Nanobody mutations against the methylmalonyl-CoA carboxyltransferase 1.3S subunit

The target was the methylmalonyl-CoA carboxyltransferase 1.3S subunit from Rothia.

Target sequence: MPQNSNSPQHPNEHTLHSNQDDLGPTIVCAPFAGYLTLLVGQGEHVDAGQKLAIVEALKVETLVTARTHGRVGRITHTDGSYVTGGQLLLTIVPE

Starting nanobody, numbered sequentially rather than by an antibody scheme: QVQLQESGGGLVQAGGSLRLSCAASGFISSIYRTGWYRQAPGKEREFVAAIADDGSTNYADSVKGRFTISRDNAKNTVYLQMNSLKPEDTAVYYCAANVEIRGRLGKYWGQGTQVTVSS

Backbone model:
């Protein structure tokens, strides 16, 4: 049955009690093991694509960038520390 | 390769103002972002403010409206104007520069300057 697609009807918001767009912090993890250099600080606003950290293994460096905009939340390692692949580095909290 | 020297710290009464300076030397053209961080005794270092090449600024929520970061390119100096200071602003303030040299990224820190806000 075709419907009139020109009608500006909004769904009833009563069924949207869950905060679907607020799924909590975005997790940022080390891509592999290496030494960490943090390029941002806790509480800093970041945009998608912003440089967050460097992980350096031997003479190979990989830049870690933000996939989302937000504010840097918990940073779980100190600058210069050794991290392992997949290890949580920081979170990005939605604003 | 980049040296940073903070200055302008000191003792100030609550409600007062200070201006911190971060003078850069060395490969200063490699700097693409300069930031201020602070660390109170027994606490983790936290972000305060940053300014990027394009002039965009970034502030921690706790300092918005009270602190202003700015840059004087002729002097290779970044400033942090701190107004309406509170005792909880007491910390060592550090300047840090994010750099890129021949495609390699890095970060340099200053030695820090003490800010003490008395009630």

All structures and effects on binding described here were computed, not measured.

The first step put valine in place of Gly106 and tyrosine in place of Lys107 in the binder's CDR3, and the modelled interface deteriorated sharply. Lys107 had rested against target Thr37 and hydrogen-bonded to the backbone of target Leu38, while Gly106 only grazed target Leu39 and Ile54. The variant could not be placed reliably, and neither mutation could be singled out.

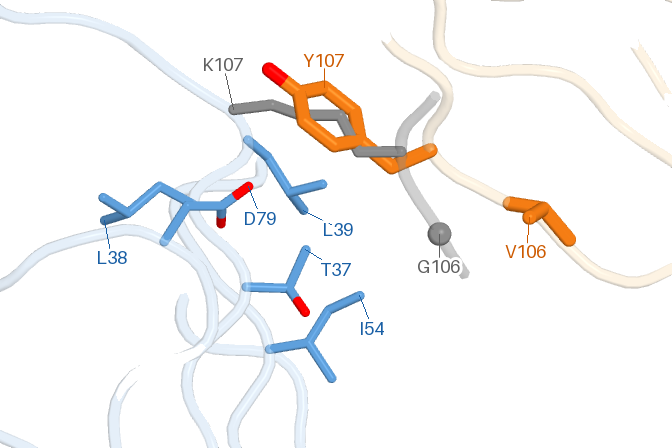
Tyrosine in place of Lys107 and valine in place of Gly106, overlaid on the earlier pose, with old side chains gray, new ones orange, and target residues including Thr37, Leu38, Leu39 and Ile54 blue. Only one of the repeated predictions is pictured each time, with dashes for its possible hydrogen bonds; the text goes by what most predictions agree on, which may be fewer bonds.

Aspartate in place of Leu105, also in CDR3, was computed to be favorable. Leucine had lain against target Lys51, Ile54 and Leu63. Aspartate kept all of those neighbors and added a salt bridge to Lys51, which probably explained the gain, although binder Asn58 stopped resting against target His45. This variant became the parent sequence, the basis for further mutations.

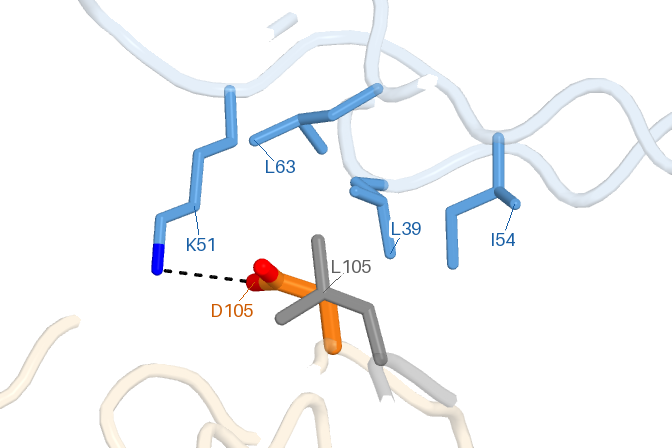
Aspartate in place of Leu105, with target Lys51, Ile54 and Leu63.

With threonine in place of Arg33 in CDR1 and tryptophan in place of Asn98 in CDR3, the nanobody was much less likely to bind, by the model. Both original residues had hydrogen-bonded to the backbone of target Leu39, and Arg33 had also touched target Val40 and formed a salt bridge with target Glu44. No dependable complex emerged, perhaps because threonine lacks arginine's reach and charge, or because tryptophan is too bulky to replace a small amide.

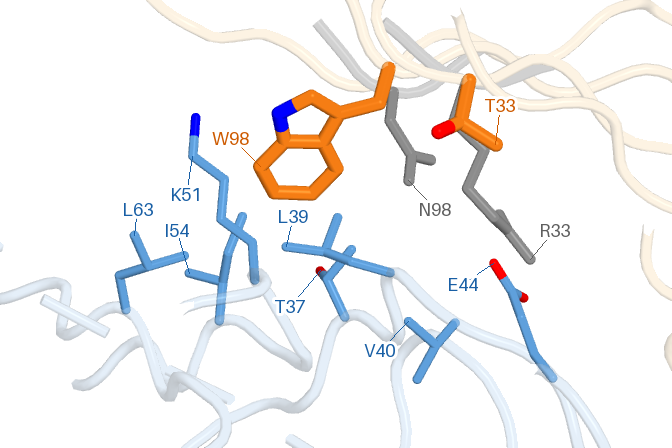
Tryptophan in place of Asn98 and threonine in place of Arg33, overlaid on the parent's pose by target Leu39, Val40 and Glu44.

Asparagine in place of Arg33, together with threonine in place of Asp105, was expected to give a far weaker binder. These neutral side chains could not sustain the salt bridges to target Glu44 and Lys51, respectively. Either loss might have accounted for the lack of a convincing bound arrangement.

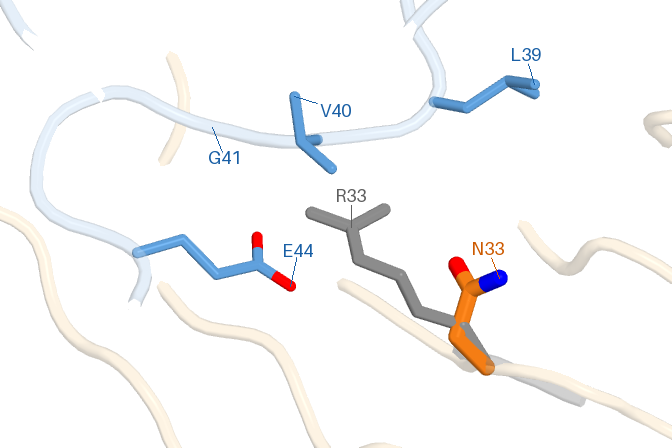
Asparagine in place of Arg33, overlaid on the parent's pose by target Leu39, Val40 and Glu44.

Tryptophan in place of Lys107, on its own, was computed to be strongly unfavorable. In the parent sequence, this lysine lay along target Thr37, bonded to the backbone of target Leu38 and paired its charge with target Asp79. The variant had no reliable placement, suggesting that a rigid, neutral ring was a poor substitute for a flexible, positive chain.

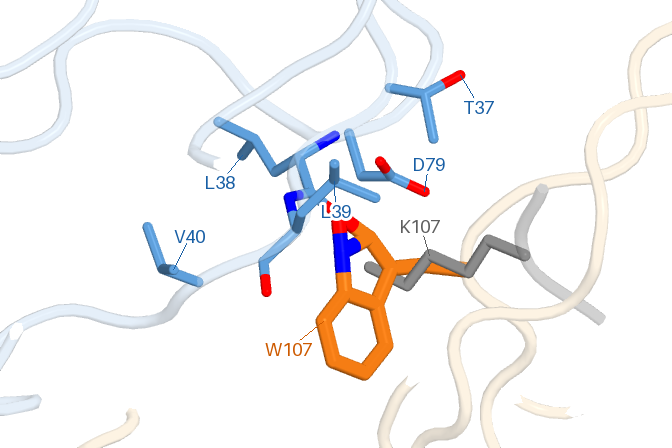
Tryptophan in place of Lys107, with target Thr37, Leu38 and Asp79.

The next step put asparagine in place of Tyr32 in CDR1 and tyrosine in place of Arg104 in CDR3, and the modelled interface deteriorated. Tyr32 had leaned on target Lys51, whereas the smaller asparagine found no lasting contact. Arg104's salt bridge with target Glu61 gave way to a glancing touch. Elsewhere, binder Asn58 gained a hydrogen bond to the backbone of target Gln42, and binder Lys64 no longer sat near the like charge of target Arg71, but these changes apparently did not compensate.

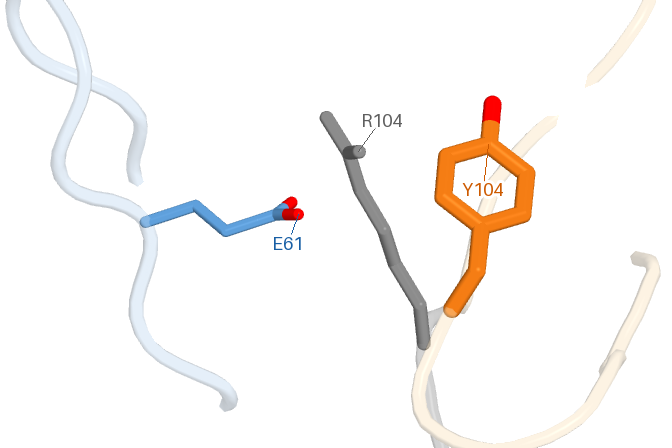
Tyrosine in place of Arg104, with target Glu61.

Aspartate in place of Asn98 made binding far less likely, by the model. Asparagine had nestled against target Leu39 and hydrogen-bonded to its backbone, and without it no trustworthy complex was predicted. Aspartate has nearly the same shape, so the likely cause was chemical: its side chain carries a negative charge and cannot donate a hydrogen bond.

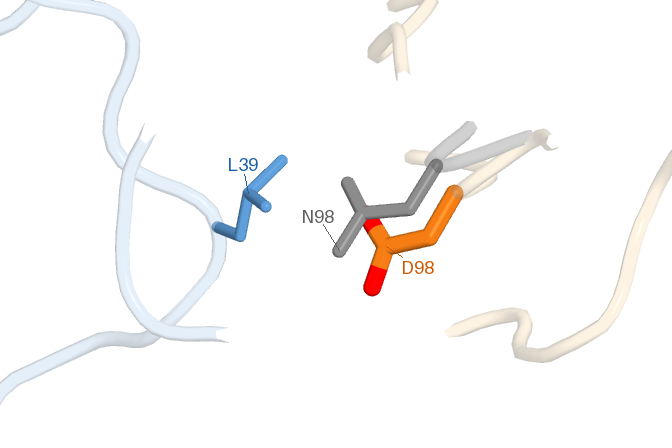
Aspartate in place of Asn98, with target Leu39.

A variant with valine in place of Arg33 and threonine in place of Asn58, in CDR2, was expected to be a much weaker binder. Asn58 had touched target Glu44 and bonded to the backbone of target His45. Short, nonpolar valine could not reproduce arginine's links to target Glu44 and Leu39, but with the variant's position uncertain, the share of each mutation was unknown.

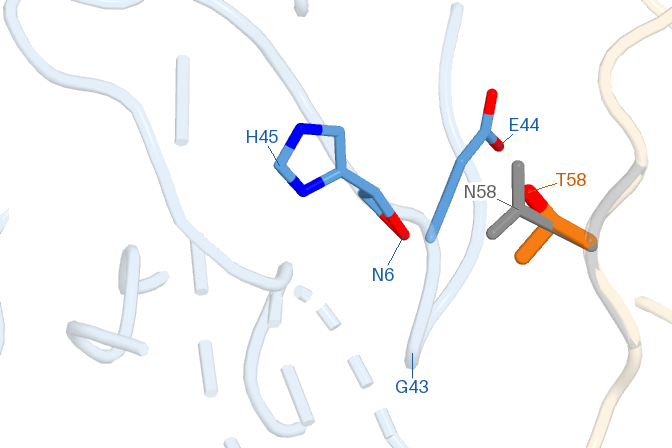
Threonine in place of Asn58, overlaid on the parent's pose by target Glu44 and His45.

Methionine in place of Asn98 with tyrosine in place of Asp105 was computed to be unfavorable. Methionine still touched target Leu39 but lost the backbone hydrogen bond. Tyrosine still lay against target Lys51, Ile54 and Leu63 but lost the salt bridge. Although binder Asn58 again rested on target His45, covering the surface seemed to be worth less than matching its polar groups.

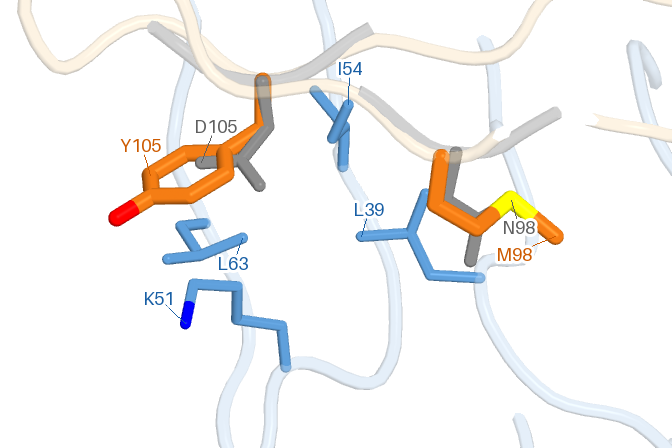
Tyrosine in place of Asp105 and methionine in place of Asn98, with target Leu39, Lys51, Ile54 and Leu63.

With lysine in place of Gly106 and asparagine in place of Lys107, the modelled interface deteriorated. Asparagine preserved the bond to the backbone of target Leu38 but gave up target Thr37 and the salt bridge to target Asp79. The new lysine only brushed target Ile54, and binder Asp105 lost contact with target Leu63. A positive charge one position earlier apparently could not do the same job.

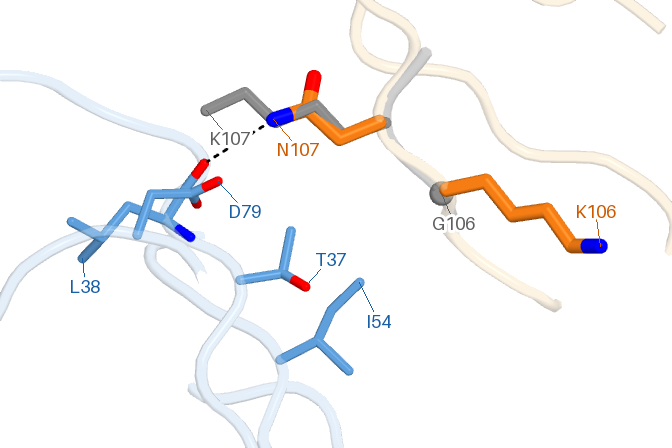
Asparagine in place of Lys107 and lysine in place of Gly106, with target Thr37, Leu38, Ile54 and Asp79.

Tryptophan in place of Arg33 and asparagine in place of Asp105 left the nanobody much less likely to bind, by the model. The pair removed the charges that had met target Glu44 and Lys51, and no clear binding position remained. Lost charge pairing was a plausible cause, though the bulk of tryptophan may have contributed.

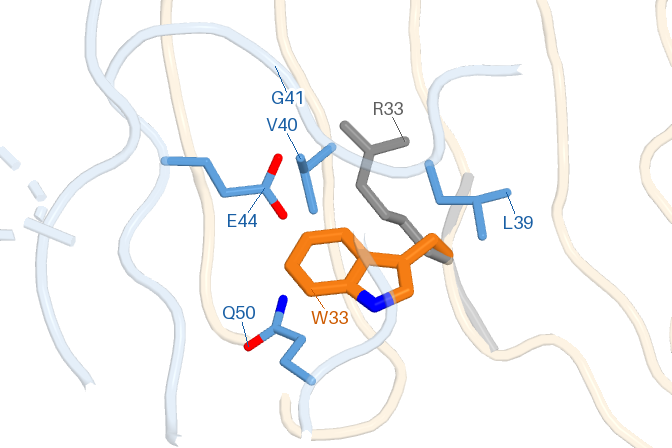
Tryptophan in place of Arg33, overlaid on the parent's pose by target Leu39, Val40, Glu44 and Gln50.

A step combining arginine in place of Asn58 with methionine in place of Asp105 was computed to be highly unfavorable. The model could not settle on a complex. Methionine had no charge to offer target Lys51, and arginine may have been too long for the spot asparagine had occupied beside target Glu44 and His45.

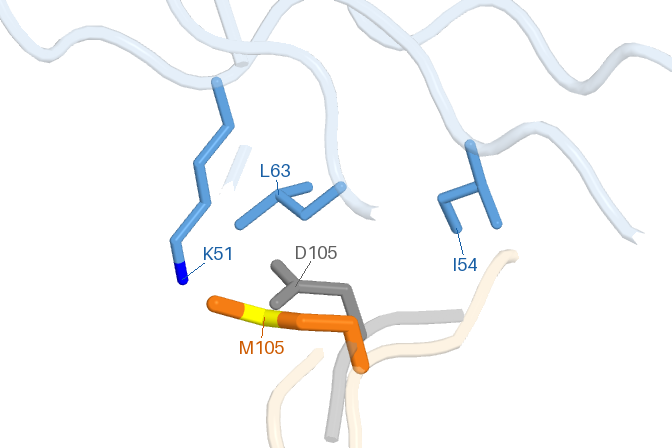
Methionine in place of Asp105, overlaid on the parent's pose by target Lys51, Ile54 and Leu63.

Tyrosine in place of Arg33 and asparagine in place of Arg104 were expected to make a far weaker binder. The arginines had formed salt bridges with target Glu44 and Glu61, respectively. The variant lacked a dependable placement, possibly because both acidic residues had lost their partners at once.

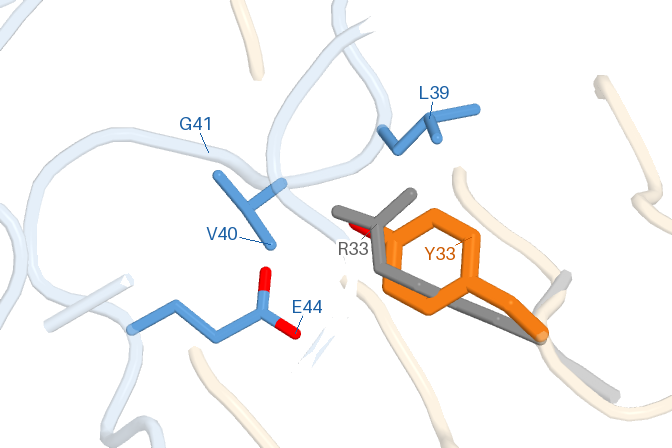
Tyrosine in place of Arg33, overlaid on the parent's pose by target Leu39, Val40 and Glu44.

When arginine was put in place of Tyr32 and methionine in place of Asn98, the modelled interface deteriorated severely, leaving no credible complex. Tyr32 had rested on target Lys51, so arginine may have brought like charges together. Methionine had already failed to keep the hydrogen bond to target Leu39 in an earlier step, and both mutations could have mattered.

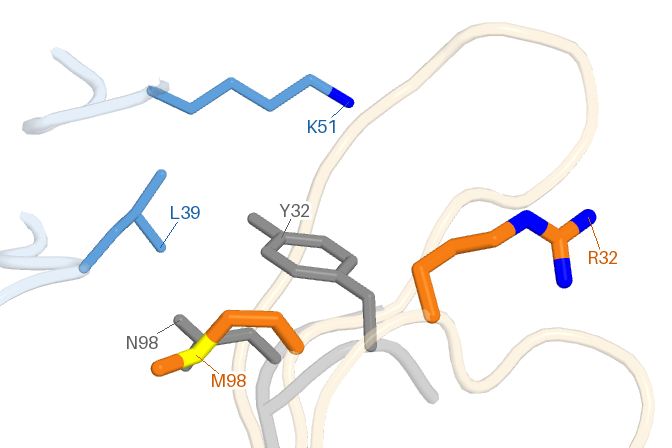
Methionine in place of Asn98 and arginine in place of Tyr32, with target Leu39 and Lys51.

Tryptophan in place of both Asp105 and Gly106 was computed to be very unfavorable. Aspartate's salt bridge to target Lys51 was no longer possible, and adjacent large rings may have crowded the loop near target Ile54 and Leu63. The predicted arrangement was too uncertain to confirm either explanation.

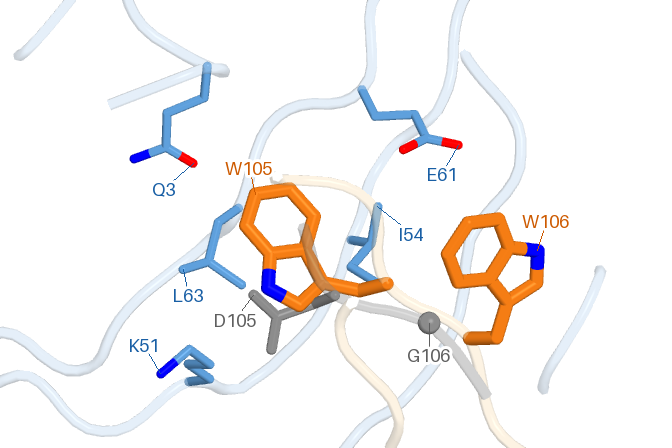
Tryptophan in place of Asp105 and of Gly106, with target Lys51, Ile54, Glu61 and Leu63.

With aspartate in place of Asn58 and histidine in place of Gly106, the nanobody was less likely to bind, by the model. Aspartate kept the bond to the backbone of target His45 and gained a salt bridge to target Arg71, while histidine made no persistent contact. In the binder's framework, Tyr37 gained a hydrogen bond to target Glu44, and Phe47 gained contacts with target Gln42 and Gly43. However, binder Arg33 lost its bond to target Leu39, binder Asn98 no longer pressed against that leucine, and binder Lys107 left target Thr37. The nanobody seemed to have shifted toward its framework contacts at the expense of CDR1 and CDR3.

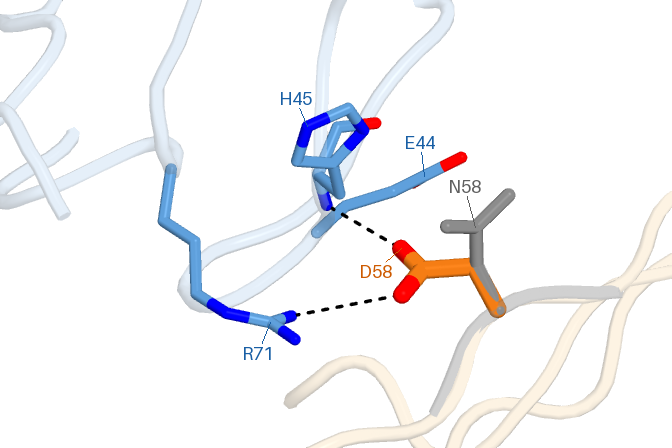
Aspartate in place of Asn58, with the parent overlaid on the variant's pose by target Glu44, His45 and Arg71.

With lysine in place of Ala52 in CDR2 and histidine in place of Gly106, the modelled interface improved greatly. Alanine had made no lasting contact, but lysine reached target Asp47 for a salt bridge and target Gln50 for a hydrogen bond. Binder Trp109 also gained a hydrogen bond to target Asp79, and binder Asn58 settled against target His45. Histidine only skimmed target Ile54, so the contacts pointed toward the lysine, although neither mutation was tested alone. Both were carried into the new parent sequence.

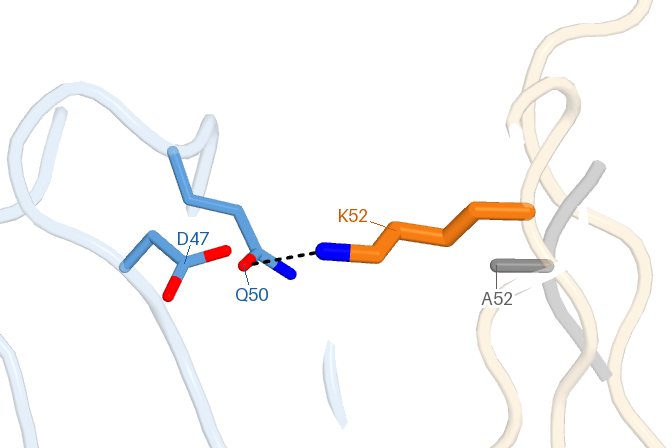
Lysine in place of Ala52, with target Asp47 and Gln50.

Serine in place of both Ala50 and Asn58, in CDR2, was expected to give a stronger binder. Alanine had scarcely reached target Glu44, and the added hydroxyl now hydrogen-bonded to it. Binder Ser58 gave up asparagine's contact with that glutamate but stayed against target His45 and kept the bond to its backbone. Small polar groups appeared to suit this target strand, and both serines joined the parent sequence.

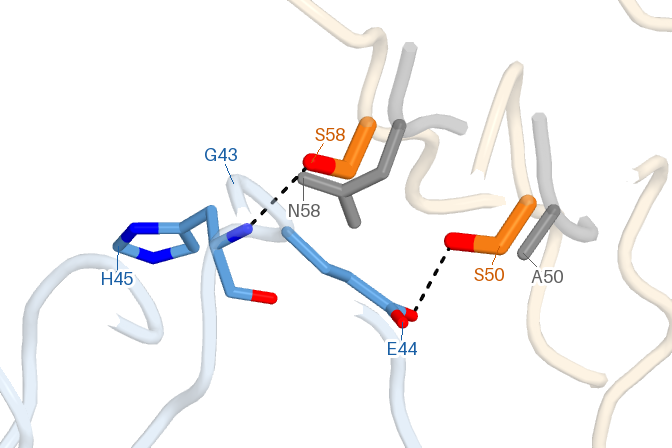
Serine in place of Asn58 and of Ala50, with target Gly43, Glu44 and His45.

Aspartate in place of Ser50 with glycine in place of Ser58 was computed to be strongly unfavorable. No reliable complex was found. Aspartate would have set a negative charge beside target Glu44, where serine had made a hydrogen bond, and glycine left no side chain to meet target His45. Either could have been responsible.

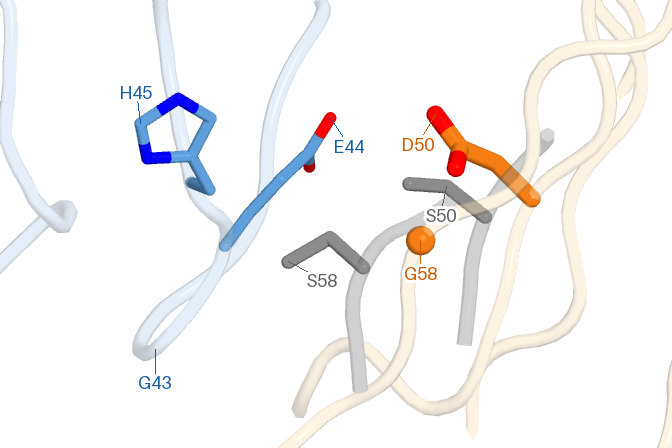
Glycine in place of Ser58 and aspartate in place of Ser50, overlaid on the parent's pose by target Gly43, Glu44 and His45.

The best design overall carried serine in place of Ala50, lysine in place of Ala52, serine in place of Asn58, aspartate in place of Leu105 and histidine in place of Gly106. It was expected to be a much stronger binder than the starting nanobody, and its interface was predicted with confidence.

Final sequence: QVQLQESGGGLVQAGGSLRLSCAASGFISSIYRTGWYRQAPGKEREFVASIKDDGSTSYADSVKGRFTISRDNAKNTVYLQMNSLKPEDTAVYYCAANVEIRGRDHKYWGQGTQVTVSS

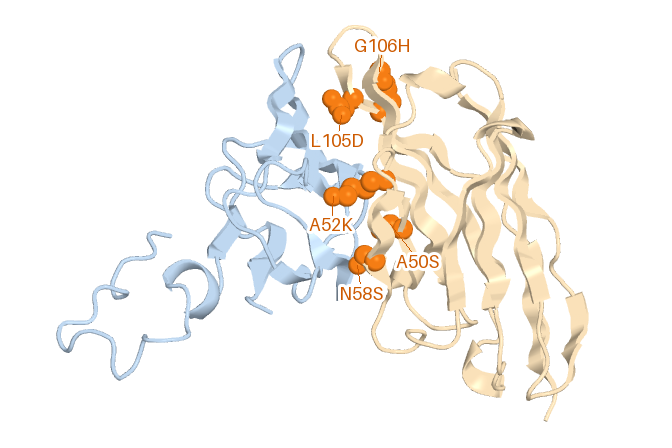
The whole final complex, with the target pale blue, the binder pale orange and the side chains that differ from the start as orange spheres.

The predictions favored a binder that matched this target's charges and hydrogen-bonded to its exposed backbone. Long positive side chains at binder Arg33, Lys52, Arg104 and Lys107 met target Glu44, Asp47, Glu61 and Asp79, respectively. Target Lys51 was paired with the binder's acidic Asp105 and Glu100 and flanked by its aromatic Tyr32. Compact, neutral polar residues were preferred at binder Asn98, Ser58 and Ser50, for the backbones of target Leu39 and His45 and for target Glu44. Framework Phe47 and Trp109 of the binder added contacts but were never varied. The evidence was clearest for Asn98, Asp105 and Lys107, whose positions were mutated singly.

The predictions disfavored trading the binder's charged or hydrogen-bonding residues for aromatic or hydrophobic bulk, even beside the target's leucines. Every variant lacking binder Arg33 was computed to be far worse, though each carried a second mutation. Aspartate at binder position 98 was a choice to avoid, as were, on the weaker evidence of paired mutations, a negative charge at position 50 beside target Glu44 and a positive one at position 32 beside target Lys51.